Biochemist: The target is an anti-sigma regulatory factor (Ser/Thr protein kinase) from Nonomuraea.

Target sequence: MKTLRFRLPDLPQVRQFVEEGARGAGMPEEAIADFVIAVNEVATNAVTHGTTDGQVRLWPDGDEIVVEVHDNGIWKPGPMPGSVGGMGLWVARMLALDLSLRVGDHGSTVVMRFQGKG

Starting nanobody, numbered sequentially along the chain: EVQLLESGGGLVQAGDSLRLSCAASGRTFSLSLMGWFRQAPGKEREFVAAIIRSGRASYYADSVKGRFTISRDNAKNTVYLQMNSLKPEDTAIYYCAANDEIYGISGWSSEDADYWGQGTQVTVSS

The predicted pose of the binder on its target:
Amino acid sequence: MKTLRFRLPDLPQVRQFVEEGARGAGMPEEAIADFVIAVNEVATNAVTHGTTDGQVRLWPDGDEIVVEVHDNGIWKPGPMPGSVGGMGLWVARMLALDLSLRVGDHGSTVVMRFQGKG
Amino acid sequence: EVQLLESGGGLVQAGDSLRLSCAASGRTFSLSLMGWFRQAPGKEREFVAAIIRSGRASYYADSVKGRFTISRDNAKNTVYLQMNSLKPEDTAIYYCAANDEIYGISGWSSEDADYWGQGTQVTVSS
């Protein structure tokens, strides 16, 4: 399991972190670009809605890759500021094998599963 | 460095179909998101549809869902908007839009795209 803490200016590092993690877990190159877009969508949401601090965790689970994005704030899924048509998490919802949101006493967590090894 | 050129607009009757094309040129390998916006006379520009580079995820405004289909052909660096069952309220200038690399702000708002085409007019008469 690999973990990275981040804030909004660190999103480029989040993208590199998950790209390297996906490659290391055997995700095909053609899938990595879509995966990074999806995870960045969730990571951006975590640090732009009610909190400035996020944490991303990534680990392989069989032929899948599990990604967990956590924030310490009170986060509600919804349109990004300036968004049109309620486009929150649409890439992640379309591309992940599974996506779940947990809201708890210590913040919110989005857990996603993606196809890893092809 | 990236240029977007729309084509395929025209005058049609309600119920007709029309296909718009947007050809991208320049540094197109960095485009992670492409899509369409439209602007009717006297109204704000509004989102229509978006598609990621792989074509595996797409999203539509509620007003066009089920009638419009966005697709892309990466070999031609071209994005298409198939517009079926056209209505007079679909009359607008349709703009192609794209984001460089992977992001602007996550998702799109009406004013967030990195690149814009010059637009193509679609007029739907009753």

Structural biologist: All structures and outcomes here come from computational prediction, not from an assay.

Biochemist: What does S109T, in the binder's CDR3, do?

Structural biologist: Predicted affinity is about the same. Neither serine nor threonine keeps a steady contact with the target, so the added methyl group seems to have nothing to engage. The starting design remains the current lead.

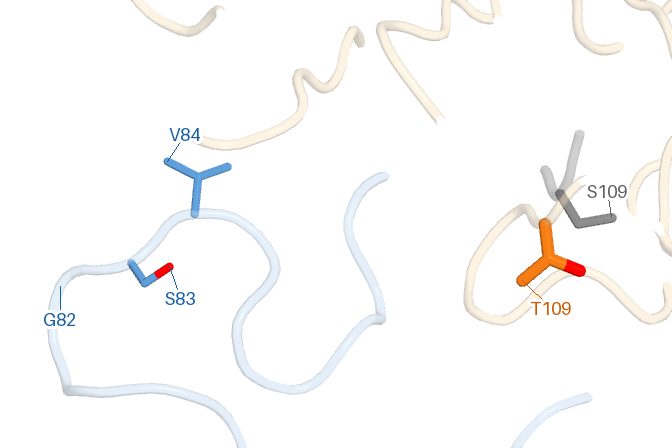
S109T near target G82, S83 and V84, with the old side chain gray, the new one orange and target residues blue. In every panel, a dashed line is a polar contact in that particular model; the text follows the consensus of the predictions, so the two can differ.

Biochemist: And Y103V, in the same loop?

Structural biologist: That variant ranks higher and becomes the current lead. Tyrosine lies against target R15, I37 and N40, whereas valine only grazes target N40 and E41, and the pose shifts. Binder I52 now meets target I37, binder I102 reaches target V36, and binder R56 hydrogen-bonds to the backbone of target L95. Meanwhile, binder L33 and A50 leave target W90, and framework F47 leaves target M87. The smaller side chain may let the nanobody settle better against the target's helices.

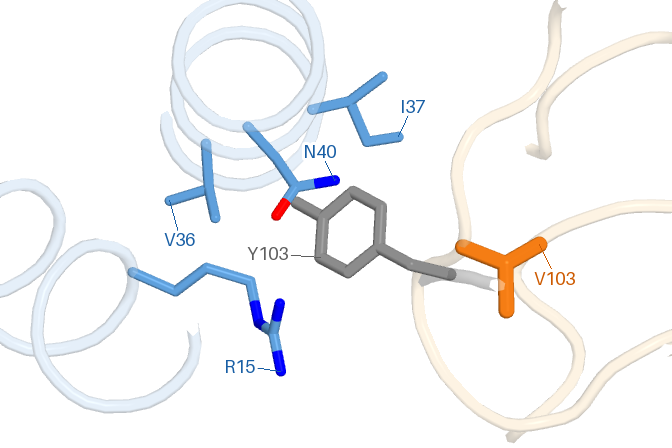
Y103V with target R15, V36, I37 and N40.

Biochemist: What about I102Y next door?

Structural biologist: It is predicted to bind far more weakly, so isoleucine stays. Binder I102 nestles among target R15, V36, I37 and N40, while the tyrosine variant has no reliable pose. That partly hydrophobic patch may suit a branched aliphatic side chain better than a long aromatic one.

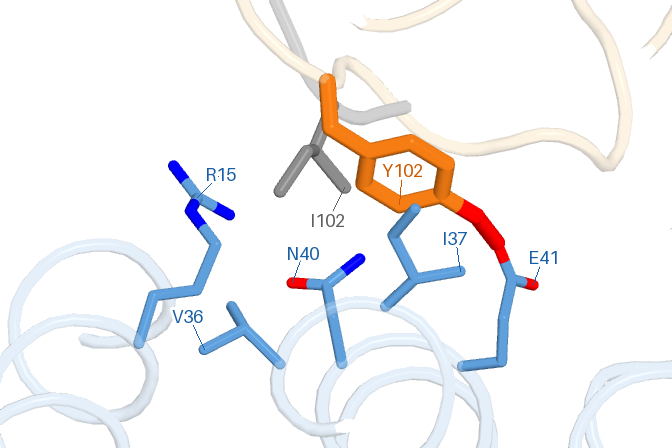
I102Y with target R15, V36, I37, N40 and E41.

Biochemist: How does I105V, further along CDR3, fare?

Structural biologist: It ranks far lower and is not kept. Binder I105 touches target V91 and makes a backbone hydrogen bond to target E41. With valine, one carbon smaller, the binder cannot be placed with confidence, so the contacts give no firm explanation.

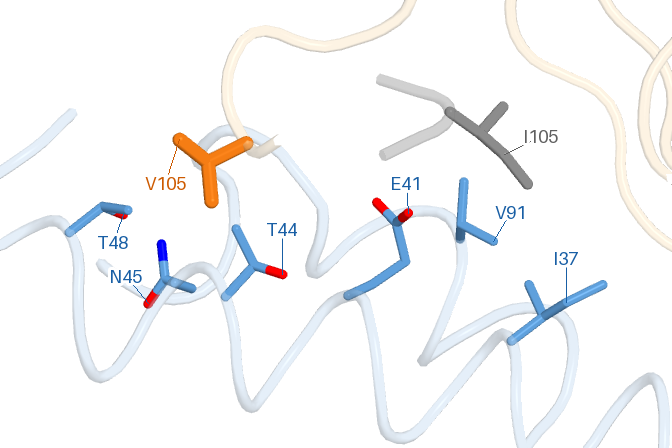
I105V laid onto the earlier design's pose, with target I37, E41, T44 and V91.

Biochemist: Suppose I105V comes with S32V in CDR1?

Structural biologist: Predicted affinity is again much lower, and the current lead stands. Binder S32 has no lasting target contact, and the variant has no dependable pose. Adding S32V does not rescue I105V.

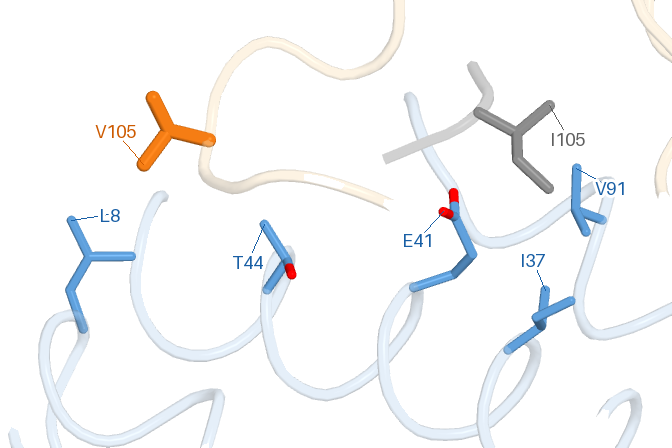
I105V in the paired variant, laid onto the earlier design's pose, with target I37, E41, T44 and V91.

Biochemist: What happens with S58T in CDR2 plus G104Q in CDR3?

Structural biologist: The pair is predicted to stabilize the complex, and both enter the current lead. Binder position 58 only brushes target W90 and M94, before and after. At binder position 104, glycine hardly reaches target N40 and E41, but glutamine rests on target T44 and hydrogen-bonds to target N45. An amide suits that polar stretch of helix, though no variant separates the two replacements to show which is responsible.

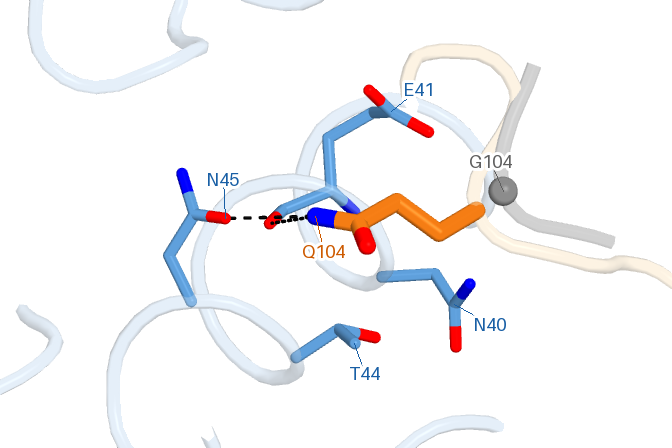
G104Q with target N40, E41, T44 and N45.

Biochemist: And I105V on this background?

Structural biologist: Now it is predicted to bind more tightly, and it joins the current lead. Valine keeps the backbone hydrogen bond to target E41 and the contact with target V91, and also packs against E41. Since the same replacement ranks far lower without binder T58 and Q104, its effect depends on context. Perhaps the neighboring glutamine seats the loop so that a shorter side chain fits.

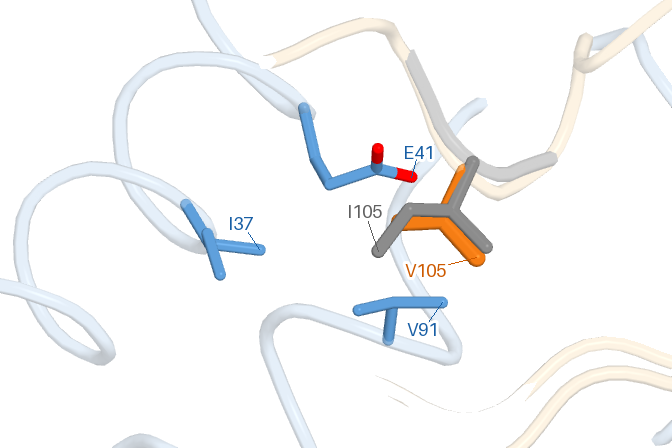
I105V with target I37, E41 and V91.

Biochemist: What of I52T in CDR2 together with I102Y?

Structural biologist: Predicted affinity is lower, so neither is carried forward. Threonine keeps isoleucine's contact with target I37 but loses target L95. Tyrosine retains target R15, V36 and I37 but loses N40. Binder V103 gains a backbone hydrogen bond to target N40, while binder Q104 loses one that it makes to the backbone of target E41 in the current lead. Either replacement could contribute to the drop.

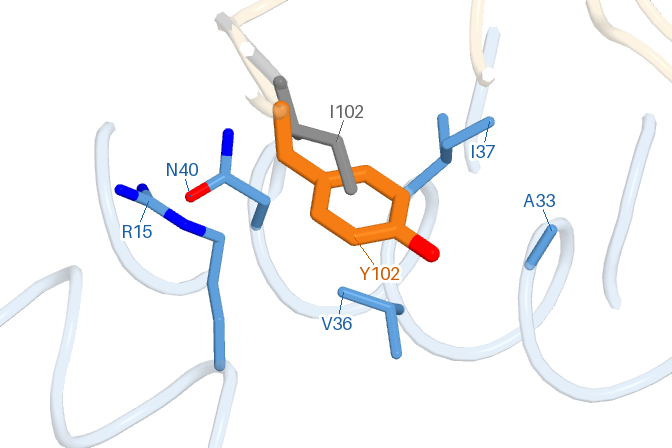
I102Y with target R15, A33, V36, I37 and N40.

Biochemist: How about F29S in CDR1?

Structural biologist: It ranks about level with the current lead, which stays. Neither phenylalanine nor serine engages the target steadily, which probably explains why so large a chemical change matters so little.

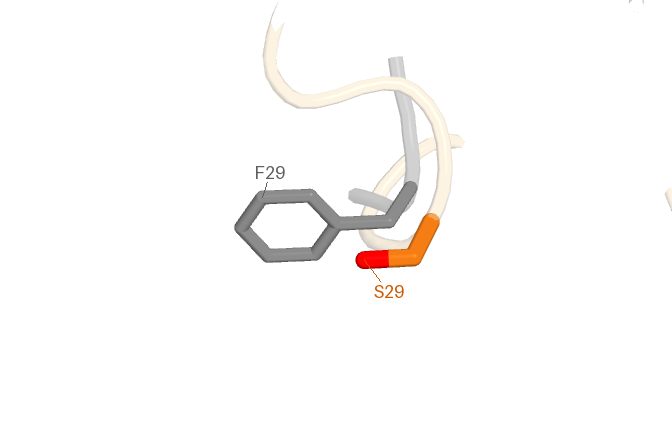
F29S, with no target residue close enough to draw.

Biochemist: What does I52T do alone?

Structural biologist: It is predicted to destabilize the complex greatly and is set aside. Binder I52 bridges target I37 and L95, and with threonine no trustworthy pose emerges. A shorter, polar side chain plausibly serves those hydrophobic partners poorly. The contacts don't explain why the drop is milder alongside I102Y.

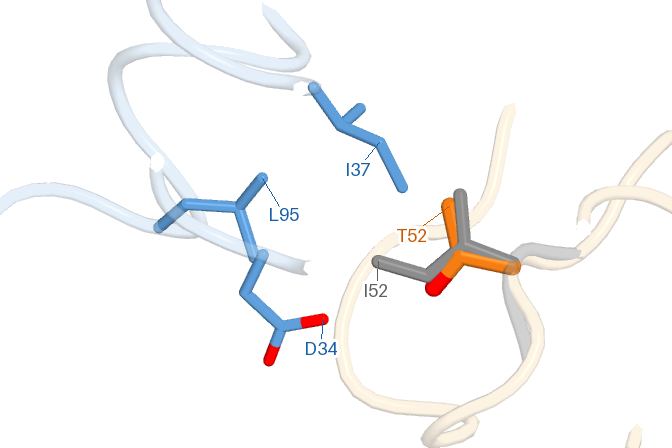
I52T laid onto the earlier design's pose, with target D34, I37 and L95.

Biochemist: And I102Y with G107S, both in CDR3?

Structural biologist: This variant ranks lower, leaving the current lead in place. Tyrosine again keeps target R15, V36 and I37 but gives up N40. Binder position 107 makes no steady contact as glycine or serine. That fits a preference for isoleucine at 102, although an effect of serine on the loop's shape cannot be excluded.

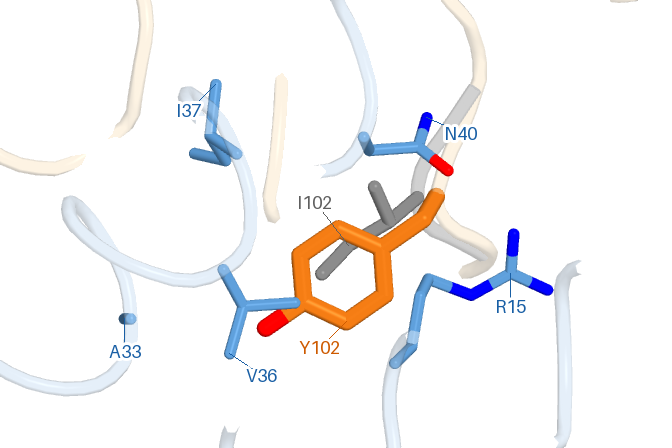
I102Y beside target R15, A33, V36, I37 and N40.

Biochemist: What if I52T is combined with the reversal V105I?

Structural biologist: Predicted affinity is far lower, and neither is adopted. Threonine again touches target I37 without L95. Isoleucine at binder position 105 keeps target V91 and the backbone hydrogen bond to target E41, but leans on target I37 instead of E41. Binder Q104 also loses its bond to that glutamate's backbone. Both loops may fit less well, but their shares cannot be separated.

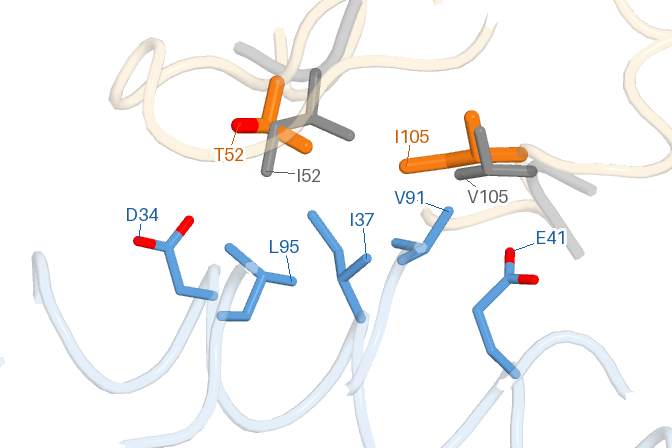
V105I and I52T with target D34, I37, E41, V91 and L95.

Biochemist: How do Y59N in CDR2 and S106T in CDR3 fare together?

Structural biologist: The variant is predicted to bind much more weakly, so the current lead holds. Binder Y59 lies against target W90 and V91, and binder S106 hydrogen-bonds to target E41 through both backbone and side chain. The variant's pose is too uncertain to read. Asparagine removes an aromatic surface and threonine might crowd the hydrogen bonds, so either or both could matter.

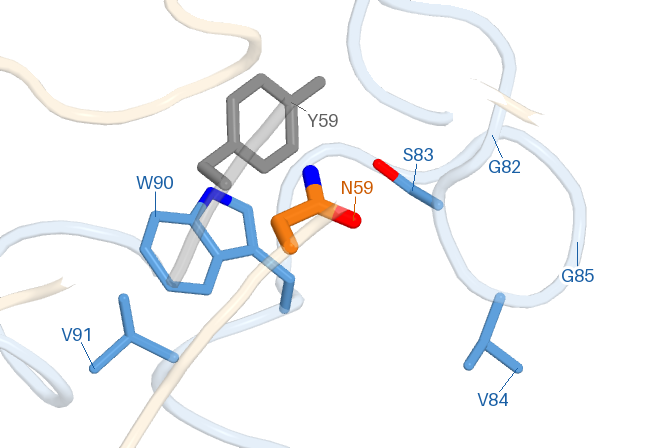
Y59N with target G82, S83, V84, G85, W90 and V91.

Biochemist: What about S110A in CDR3?

Structural biologist: Predicted affinity is essentially unchanged, and serine stays. Neither residue holds a contact with the target, so the hydroxyl appears unimportant to the interface.

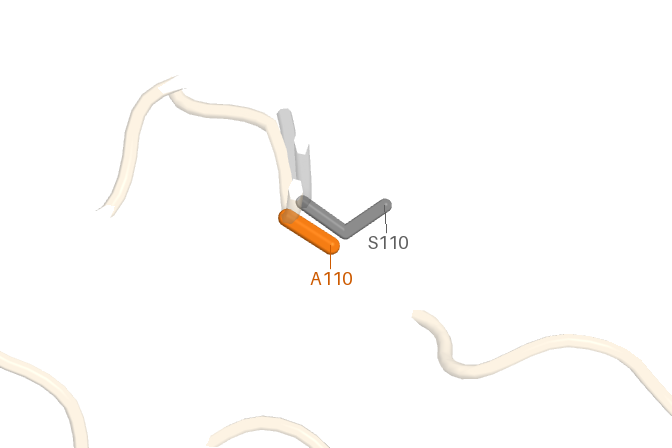
S110A, with no target residue near enough to show.

Biochemist: And the charge reversal E101R in CDR3?

Structural biologist: It ranks about the same and is not taken up. Glutamate only skims target R15, and arginine finds no steady partner, suggesting that charge here counts for little. Binder I102 also loses contact with target V36 and I37; the contacts don't explain why that carries no clear cost.

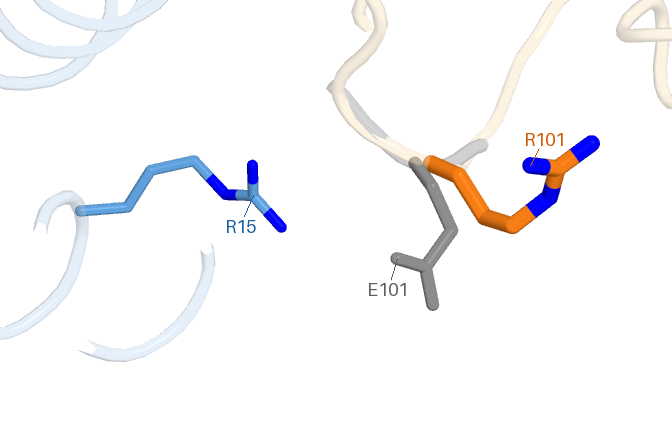
E101R with target R15.

Biochemist: Which design comes out best overall?

Structural biologist: The one carrying S58T, Y103V, G104Q and I105V. It ranks far higher than the starting nanobody, and its interface is predicted with confidence.

Final sequence: EVQLLESGGGLVQAGDSLRLSCAASGRTFSLSLMGWFRQAPGKEREFVAAIIRSGRATYYADSVKGRFTISRDNAKNTVYLQMNSLKPEDTAIYYCAANDEIVQVSGWSSEDADYWGQGTQVTVSS

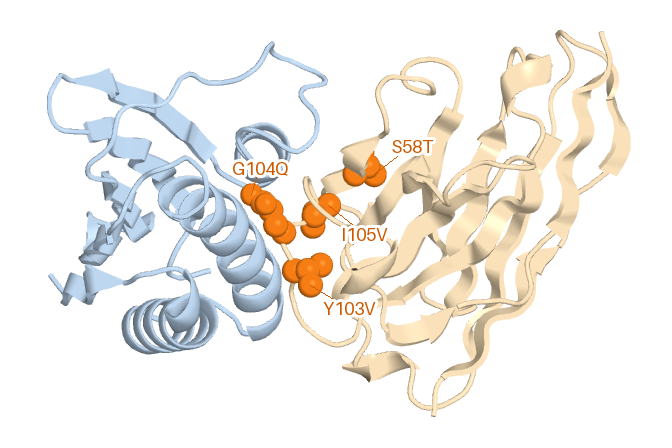
The whole final complex, with the target pale blue, the binder pale orange and side chains that differ from the start as orange spheres.

Biochemist: So what does this target want from a binder?

Structural biologist: The predictions favor CDR2 and CDR3 lying against its helices. In CDR2, that means hydrophobic I52 between target I37 and L95, small A57 against target M94 and L95, and aromatic Y59 on target W90 and V91. Target D34 takes a hydrogen bond from binder S54 and a salt bridge from binder R56, which also bonds to the backbone of target L95. Binder positions 54, 56 and 57 are never varied, so their case rests on modelled contacts alone.

In CDR3, the predictions favor aliphatic I102 against target R15, V36, I37 and N40, and valine over tyrosine at 103. Binder Q104, V105 and S106 then surround target E41 with hydrogen bonds, while Q104 covers target T44 and V105 meets target V91.

They argue against threonine at binder position 52, tyrosine at 102, and Y59N combined with S106T. Valine at 105 is favored only with T58 and Q104 present, and the replacements tried at binder positions 29, 101, 109 and 110 offer no clear predicted gain.